# Editing a minibinder against an adhesin head GIN domain

The target is an auto-transporter adhesin head GIN domain-containing protein from Acetobacteraceae.

Target sequence: MEIGAVPIPLPRARPWRHRLLVIAASGLAALPGTAVAQYREVRQGQKGAAQILRIDENGRFNRCAAHITSSAGPLRISWNRDHVYNISTPAVPVNGRLFLRLLDTPAGTFSFDATTNGQRVSARIDTRSMEAVLRIRGRIKLQVGSRNFDYALGNASMQDIIVEVENCTHRAMGHG

Starting binder: MNKEKIEEVLKALESAVEAGDEKAFREKAIELISLAENEPEPNYWMYLAFKYLRELWKKLDKK

Predicted structure:
């Protein structure tokens, strides 16, 4: 589901009516100092079930992500310009602290502290958990709050998918 | 600050990969994590450790 967006033009003008996105929050009166980030996503390729995306924020490269879909909505695993690995899922109702849990990995169950913006749940993948992620084959299973997610990786391992995310980020930062 | 030591540890990780020596790899990976926490871009060094870990696993999987 796409949320409409109205990009805030940072250049001098809005000379055309093509390809404008409207942000759902655009119904608010403009507040002093309020800014809305403009994101652009470009498909870079495919690895297994993962679509590899380049994501720019306000015209500047931010991260590459593996985008894997199911009937529950997309999972994303990303590596950003600061070399941070992140995982995100569709949003879930939250009461208090929110965790994203990897289930049934070869090394067991792992929990991450997670945050939400109402659209997505996000968690940073720390060093210990990254090893467990890299060992995942076939399917990646998650629990976020009370909701379970299950994504097929297709005919690629998590290692293969993450290598492609890394390659994408390297290319965008000028060393690909 | 600890560039020379980090480079030394990365070379030791590469050697452990070549030898297929998981114990040596893990000892040096722990050392790298400790050193990298004091660096301006610690996440890049962690990426290199994961890259070598994948290479180690590939070597071990052939046995």
């Amino acid at each position: 589901m796409e949320i409409g967006a109205v990009p805030i033009p940072l250049p001098r003008a809005r000379p055309w009516r093509h390809r404008l996105l409207v942000i759902a929050a655009s119904g608010l009166a403009a507040l002093p100092g309020t800014a809305v980030a403009q994101y652009r996503e470009v498909r870079q390729g495919q690895k297994g079930a993962a679509q590899i995306l380049r994501i720019d924020e306000n015209g500047r490269f931010n991260r590459c992500a593996a985008h894997i879909t199911s009937s529950a909505g997309p999972l994303r695993i990303s590596w950003n310009r600061d070399h941070v690995y992140n995982i995100s899922t569709p949003a879930v109702p939250v009461n208090g602290r929110l965790f994203l849990r990897l289930l049934d990995t070869p090394a067991g169950t792992f929990s991450f502290d997670a945050t939400t913006n109402g659209q997505r749940v996000s968690a940073r993948i720390d060093t210990r958990s990254m090893e467990a992620v890299l060992r995942i084959r076939g399917r990646i299973k998650l629990q976020v709050g009370s909701r379970n997610f299950d994504y097929a990786l297709g005919n690629a391992s998590m290692q293969d998918i993450i290598v492609e995310v890394e390659n994408c980020t390297h290319r965008a930062m000028g060393h690909g | 600050m600890n560039k020379e030591k980090i480079e030394e540890v990365l070379k030791a990780l590469e050697s452990a990969v070549e030898a297929g020596d998981e114990k040596a790899f893990r000892e040096k990976a722990i050392e790298l994590i400790s050193l990298a926490e004091n660096e301006p871009e610690p996440n890049y060094w962690m990426y290199l450790a994961f890259k070598y870990l994948r290479e180690l696993w590939k070597k071990l999987d052939k046995k």

Nothing here is measured in a lab: all structures and outcomes are computed predictions.

## Y47F/R54M

Problem: Consider Y47F/R54M. Does it raise, lower or preserve predicted binding?

Solution: It lowers it sharply, and the starting design remains the incumbent. On binder helix 3, Y47 touches target W79, E166 and H170 and hydrogen-bonds to H170, while R54 lies against target L134, Q159 and V163 and forms a salt bridge with E166. Phenylalanine lacks the hydroxyl and methionine the charge. Either loss could explain why the variant has no reliable placement.

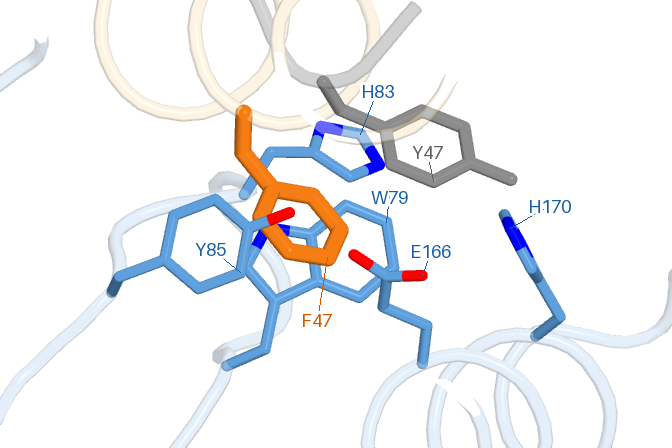
Y47F on the earlier pose near target W79, E166 and H170, with the old side chain gray, the new one orange and target residues blue. Throughout, dashed lines are the polar contacts of just the one model drawn; only those that persist from model to model count as bonds in the text.

## F50I

Problem: Is the F50I variant predicted to bind worse than the incumbent?

Solution: Yes, far worse. The F50 ring on binder helix 3 rests among target Y85, T127, M130 and L134. With isoleucine, no dependable complex emerges. Both side chains are hydrophobic, so the patch probably needs the ring's size and flat shape.

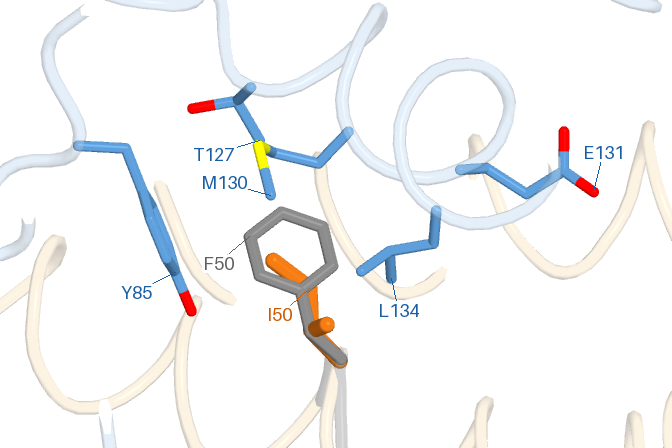
F50I near target Y85, T127, M130 and L134.

## N43R/M46A

Problem: Would you expect N43R/M46A to loosen the binder's hold?

Solution: Yes, the predicted hold loosens greatly. On binder helix 3, N43 hydrogen-bonds to target R124 and the D82 backbone and touches H83, while M46 meets target T127. The variant cannot be placed with confidence. Arginine may crowd the site and repel target R124, and alanine may leave a gap, but the effects are inseparable here.

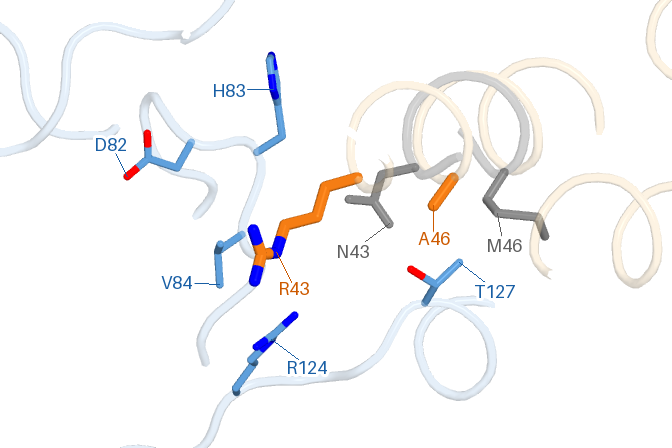
N43R/M46A near target D82, H83, R124 and T127.

## R26A/L53F

Problem: In the model, does R26A/L53F tighten or loosen the complex?

Solution: It loosens the modelled complex drastically, leaving the binder's position uncertain. R26, on binder helix 2, forms a salt bridge with target E131, despite the like charge of target R135 nearby. Binder L53, on helix 3, also touches that glutamate. Losing the bridge, adding a bulky ring beside it, or both may be responsible.

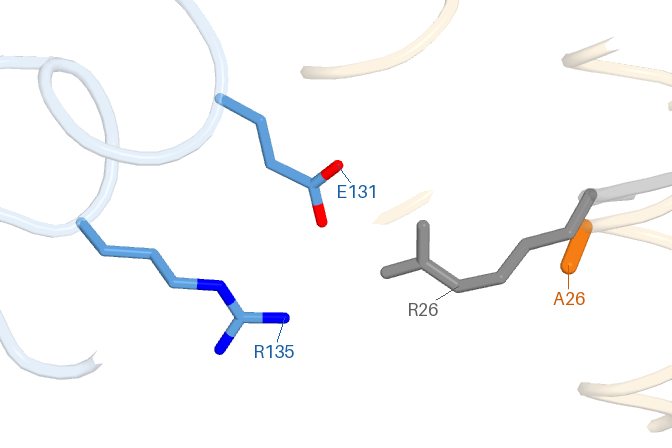
R26A on the earlier pose near target E131 and R135.

## P42R

Problem: Suppose P42R were present. Would the predicted binding be poorer?

Solution: No, better, and this variant becomes the incumbent. P42, early in binder helix 3, has no lasting target contact. The arginine sits near target R124, a pairing of like charges that hardly explains a gain. However, the pose shifts: binder E39 gains a salt bridge with target R124, while binder I33 leaves target T127. The benefit may come from removing proline and letting the binder resettle.

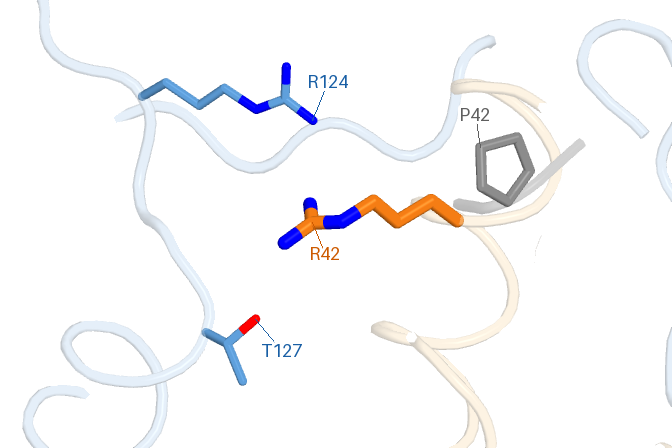
P42R near target R124 and T127, with the old binder laid onto the new pose.

## A24T/P40W

Problem: Going by the prediction, is A24T/P40W something I'd regret ordering?

Solution: No, predicted binding improves, and both edits join the incumbent. Binder position 24, on helix 2, makes no steady contact before or after. Near the start of helix 3, W40 lies against target D82 and H83, which proline did not engage, and binder I30 now meets target M1. The broad tryptophan ring is a plausible contributor, though neither edit is tested alone.

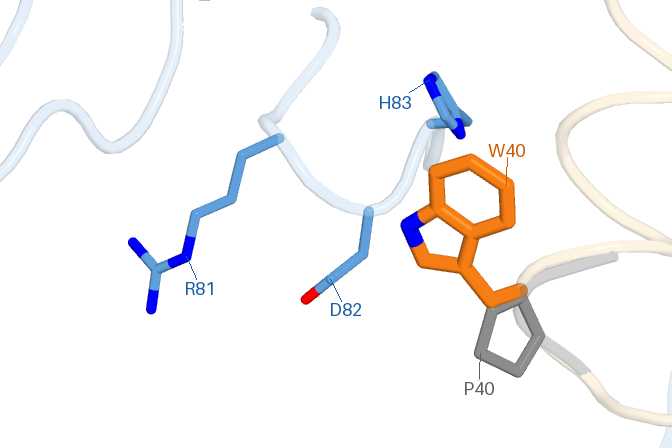
P40W near target R81, D82 and H83, with the old binder laid onto the new pose.

## L53D

Problem: Consider L53D. Does predicted binding rise, fall or stay level?

Solution: It falls steeply. In the incumbent, binder L53 touches target I3 and E131. Aspartate would offer less nonpolar surface to the isoleucine and bring a negative charge toward the glutamate, which probably explains why no trustworthy pose is found.

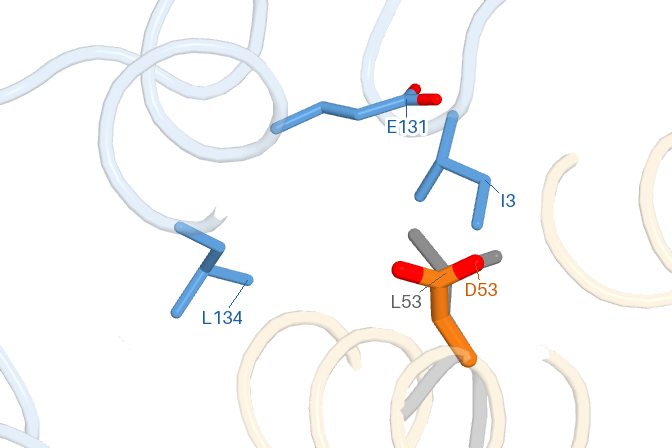
L53D on the earlier pose near target I3, E131 and L134.

## R42I

Problem: Is R42I worse than the incumbent in predicted binding?

Solution: No, they are comparable, and the incumbent stays. Binder R42 by now lies along target I8 and P9, whereas isoleucine finds no regular partner. As the pose shifts, binder F25 loses target I3 and binder R26 loses target M1, while binder F50 gains target Y85. These contacts with the target's N-terminal stretch appear dispensable or replaceable.

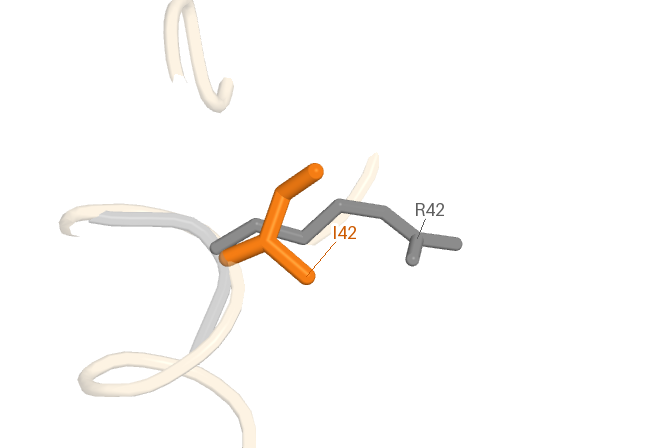
R42I with the old binder laid onto the new pose and no target residue close enough to draw.

## R42T

Problem: Would you expect R42T to weaken the binder's grip?

Solution: No, the predicted grip is about the same, so arginine is kept. Small, polar threonine also gives up target I8 and P9, and the pose shifts with the same gains and losses as for isoleucine. This supports the inference that P42R helps mainly by removing proline.

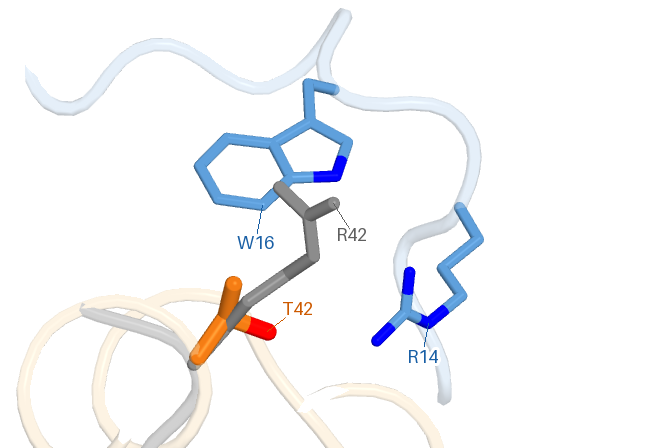
R42T near target R14 and W16, with the old binder laid onto the new pose.

## R26A/I33V

Problem: Does R26A/I33V tighten or loosen the computed complex?

Solution: It loosens the computed complex and is set aside. Alanine forfeits binder R26's salt bridge with target E131, along with its contact and backbone hydrogen bond to target M1. Binder I33, also on helix 2, only grazes target I3, and valine makes no steady contact. In the shifted pose, binder I30 loses target M1, and binder F50 trades target I3 and E131 for Y85. The missing salt bridge is a likely cause, though not an isolated one.

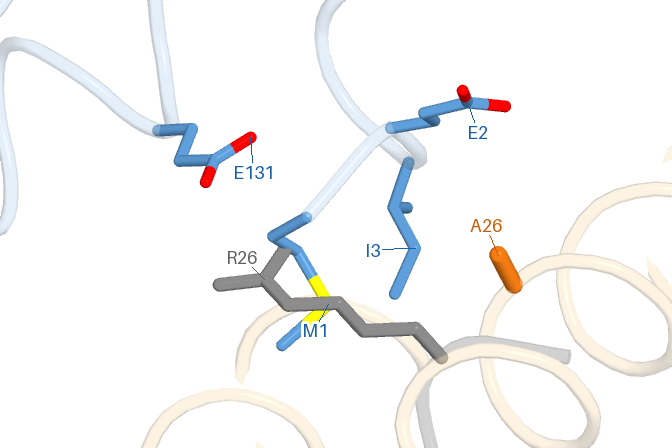
R26A near target M1, I3 and E131.

## W45Y/M46I

Problem: Suppose the binder carried W45Y/M46I. Would it be a poorer binder in the model?

Solution: No, it is predicted to be a better one, and it becomes the incumbent. On binder helix 3, neither aromatic residue at position 45 steadily touches the target, and I46 meets target T127 just as methionine did. The contacts do not explain the gain. A stiffer, branched side chain may fit better at 46, but either edit could be responsible.

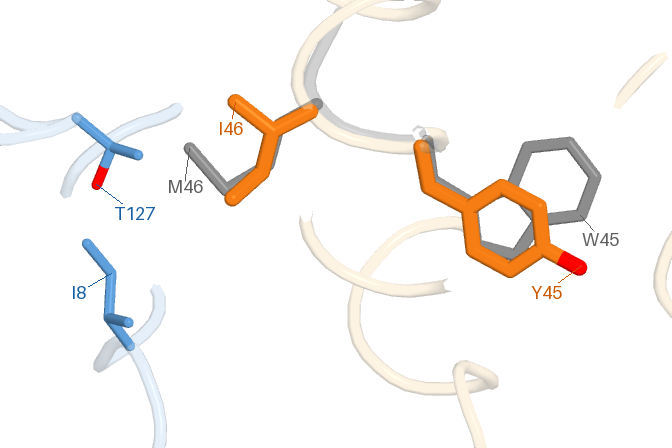
W45Y/M46I near target I8 and T127.

## I30D

Problem: If the prediction holds, would I regret ordering I30D?

Solution: Not really. Predicted binding is about unchanged, and the incumbent stands. I30, on binder helix 2, rests against target M1 and V6. Aspartate drops both contacts and the pose shifts, which suggests that this hydrophobic patch contributes little.

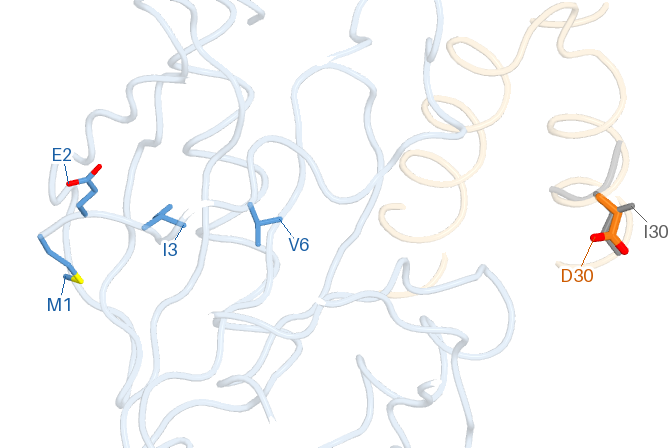
I30D near target M1, I3 and V6.

## E27N/Y47T

Problem: Consider E27N/Y47T. Is predicted binding raised, lowered or preserved?

Solution: It is lowered severely, with no credible pose. Binder E27, on helix 2, merely brushes target M1. Binder Y47 spans target W79, E166 and H170, and threonine, despite its hydroxyl, is probably too short to cover them or hydrogen-bond to H170. The tyrosine is the likelier loss, although each variant that replaces it also carries another edit.

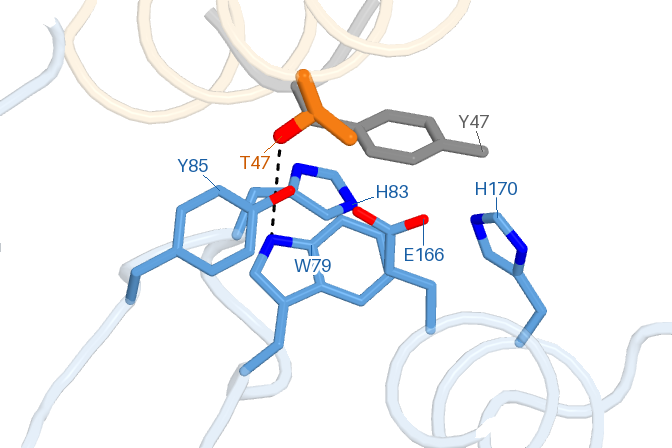
Y47T near target W79, E166 and H170.

## E39Y/R42E

Problem: Is the E39Y/R42E variant expected to bind worse than the incumbent?

Solution: Yes, much worse in the model, which cannot dock it reliably. Tyrosine cannot keep binder E39's salt bridge with target R124. Glutamate reverses the charge of binder R42, which now hydrogen-bonds to the target P7 backbone and touches I8 and P9. Since position 42 tolerates isoleucine and threonine, suspicion falls on the edit at 39, though a negative charge at 42 may also hurt.

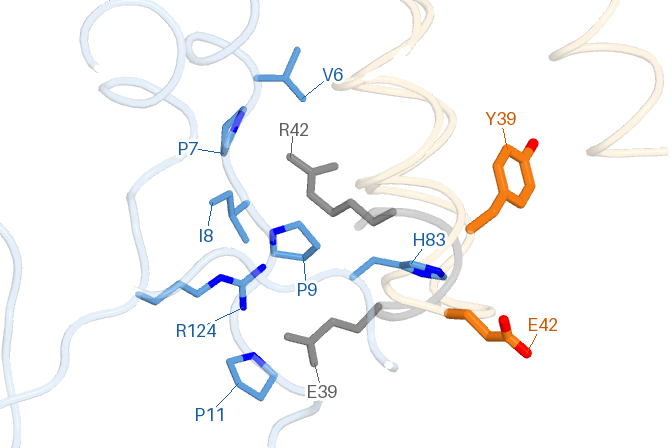
E39Y/R42E on the earlier pose near target P7, I8, P9 and R124.

## I33L

Problem: Would you expect I33L to loosen the hold on the target?

Solution: No, the predicted hold is much the same, and isoleucine stays. Binder I33 only skims target I3 and V6. Leucine keeps neither contact as the pose shifts, so the position appears peripheral.

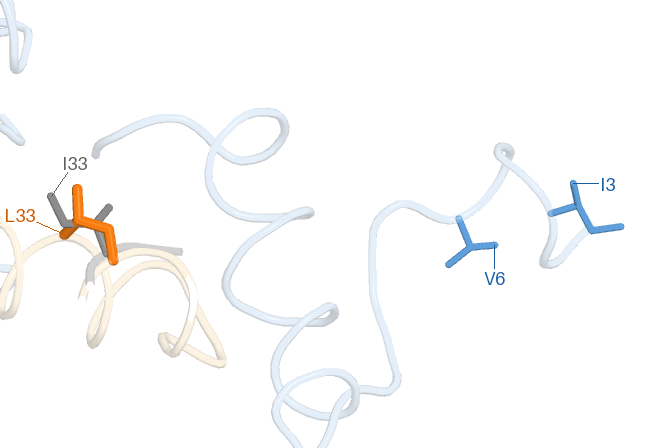
I33L near target I3 and V6.

## R26F/N43E

Problem: In the model, is the complex tighter or looser with R26F/N43E?

Solution: The modelled complex is far looser, with no well-defined pose. Phenylalanine cannot preserve binder R26's salt bridge with target E131. Glutamate at binder position 43 might attract target R124, but it is longer than asparagine, lacks an amide to donate a hydrogen bond to the target D82 backbone, and may repel that aspartate. Either edit could account for the drop.

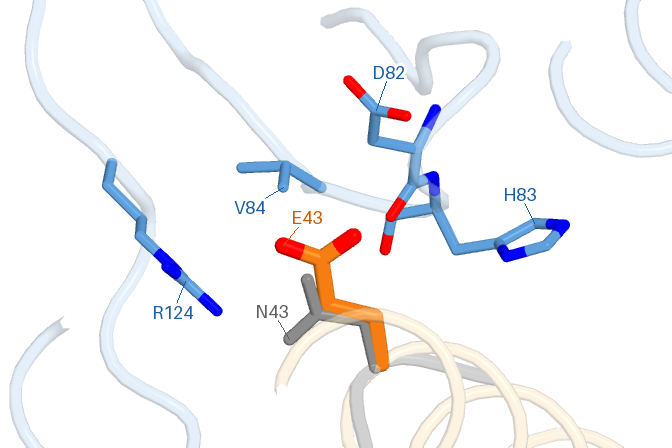
N43E on the earlier pose near target D82, H83 and R124.

## I30L/R42K

Problem: Suppose I30L/R42K were present. Would predicted binding suffer?

Solution: No, it is about as good as before, and the incumbent remains. The pose shifts, with binder position 30 releasing target M1 and V6, and position 42 releasing target P7, I8 and P9. Once again, the target's N-terminal stretch seems to be an optional partner.

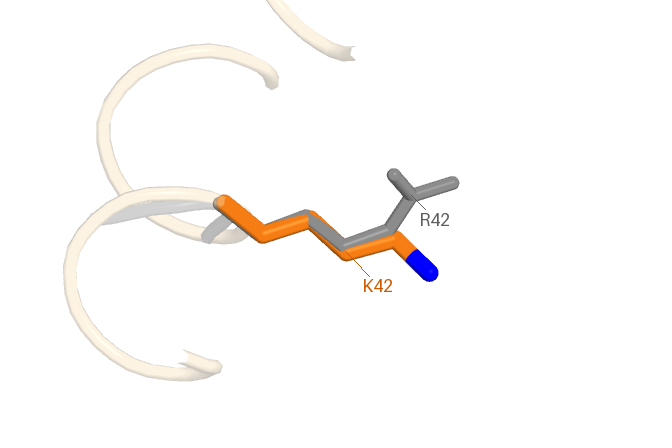
R42K with the old binder laid onto the new pose and no target residue near enough to draw.

## E37D/R54K

Problem: Judging by computed binding, is E37D/R54K an order I'd regret?

Solution: Probably, since predicted binding gets worse, and the incumbent is retained. Binder position 37, in a loop, has no steady contact with either acid. Binder K54 keeps the salt bridge with target E166 and still touches Q159 and V163, but loses L134. Arginine's broader tip may therefore matter beyond its charge, although the loop edit could contribute.

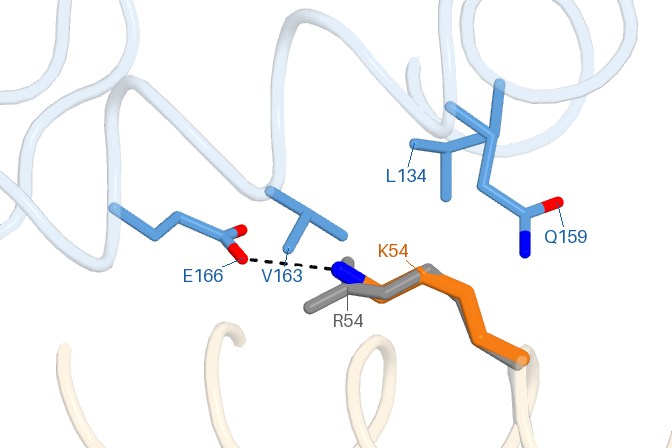
R54K near target L134, Q159, V163 and E166.

## The best design

The final incumbent carries A24T/P40W/P42R/W45Y/M46I. It has a confidently modelled interface and is predicted to bind far better than the starting design.

Final sequence: MNKEKIEEVLKALESAVEAGDEKTFREKAIELISLAENEWERNYYIYLAFKYLRELWKKLDKK

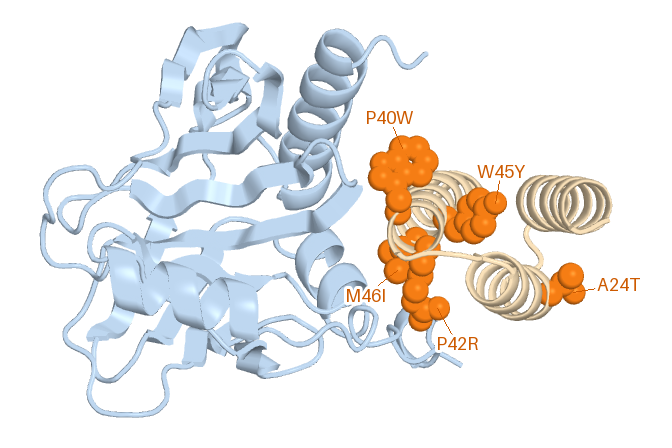
The whole final complex, with the target pale blue, the binder pale orange and side chains that differ from the start as orange spheres.

## What this target wants

The predictions favor an interface carried by binder helix 3. Single edits give the clearest evidence: position 50 wants a large aromatic ring against target T127, M130 and L134, and position 53 prefers leucine to an acid beside target E131.

Paired edits suggest keeping the binder's polar anchors: Y47 for target H170, N43 for target D82 and R124, R54 for target E166, E39 for target R124 and, from helix 2, R26 for target E131. The best design also places W40 against target D82 and H83, and I46 against target T127. Binder Y44 touches target H83 and binder W57 covers target E131, L134 and R135, but neither is tested.

Binder positions 30, 33 and 42, which face the target's N-terminal stretch, are forgiving. The predictions favor avoiding proline at 42, a smaller side chain at 50, negative charge at 53, and edits that disturb the polar anchors, even ones that look conservative.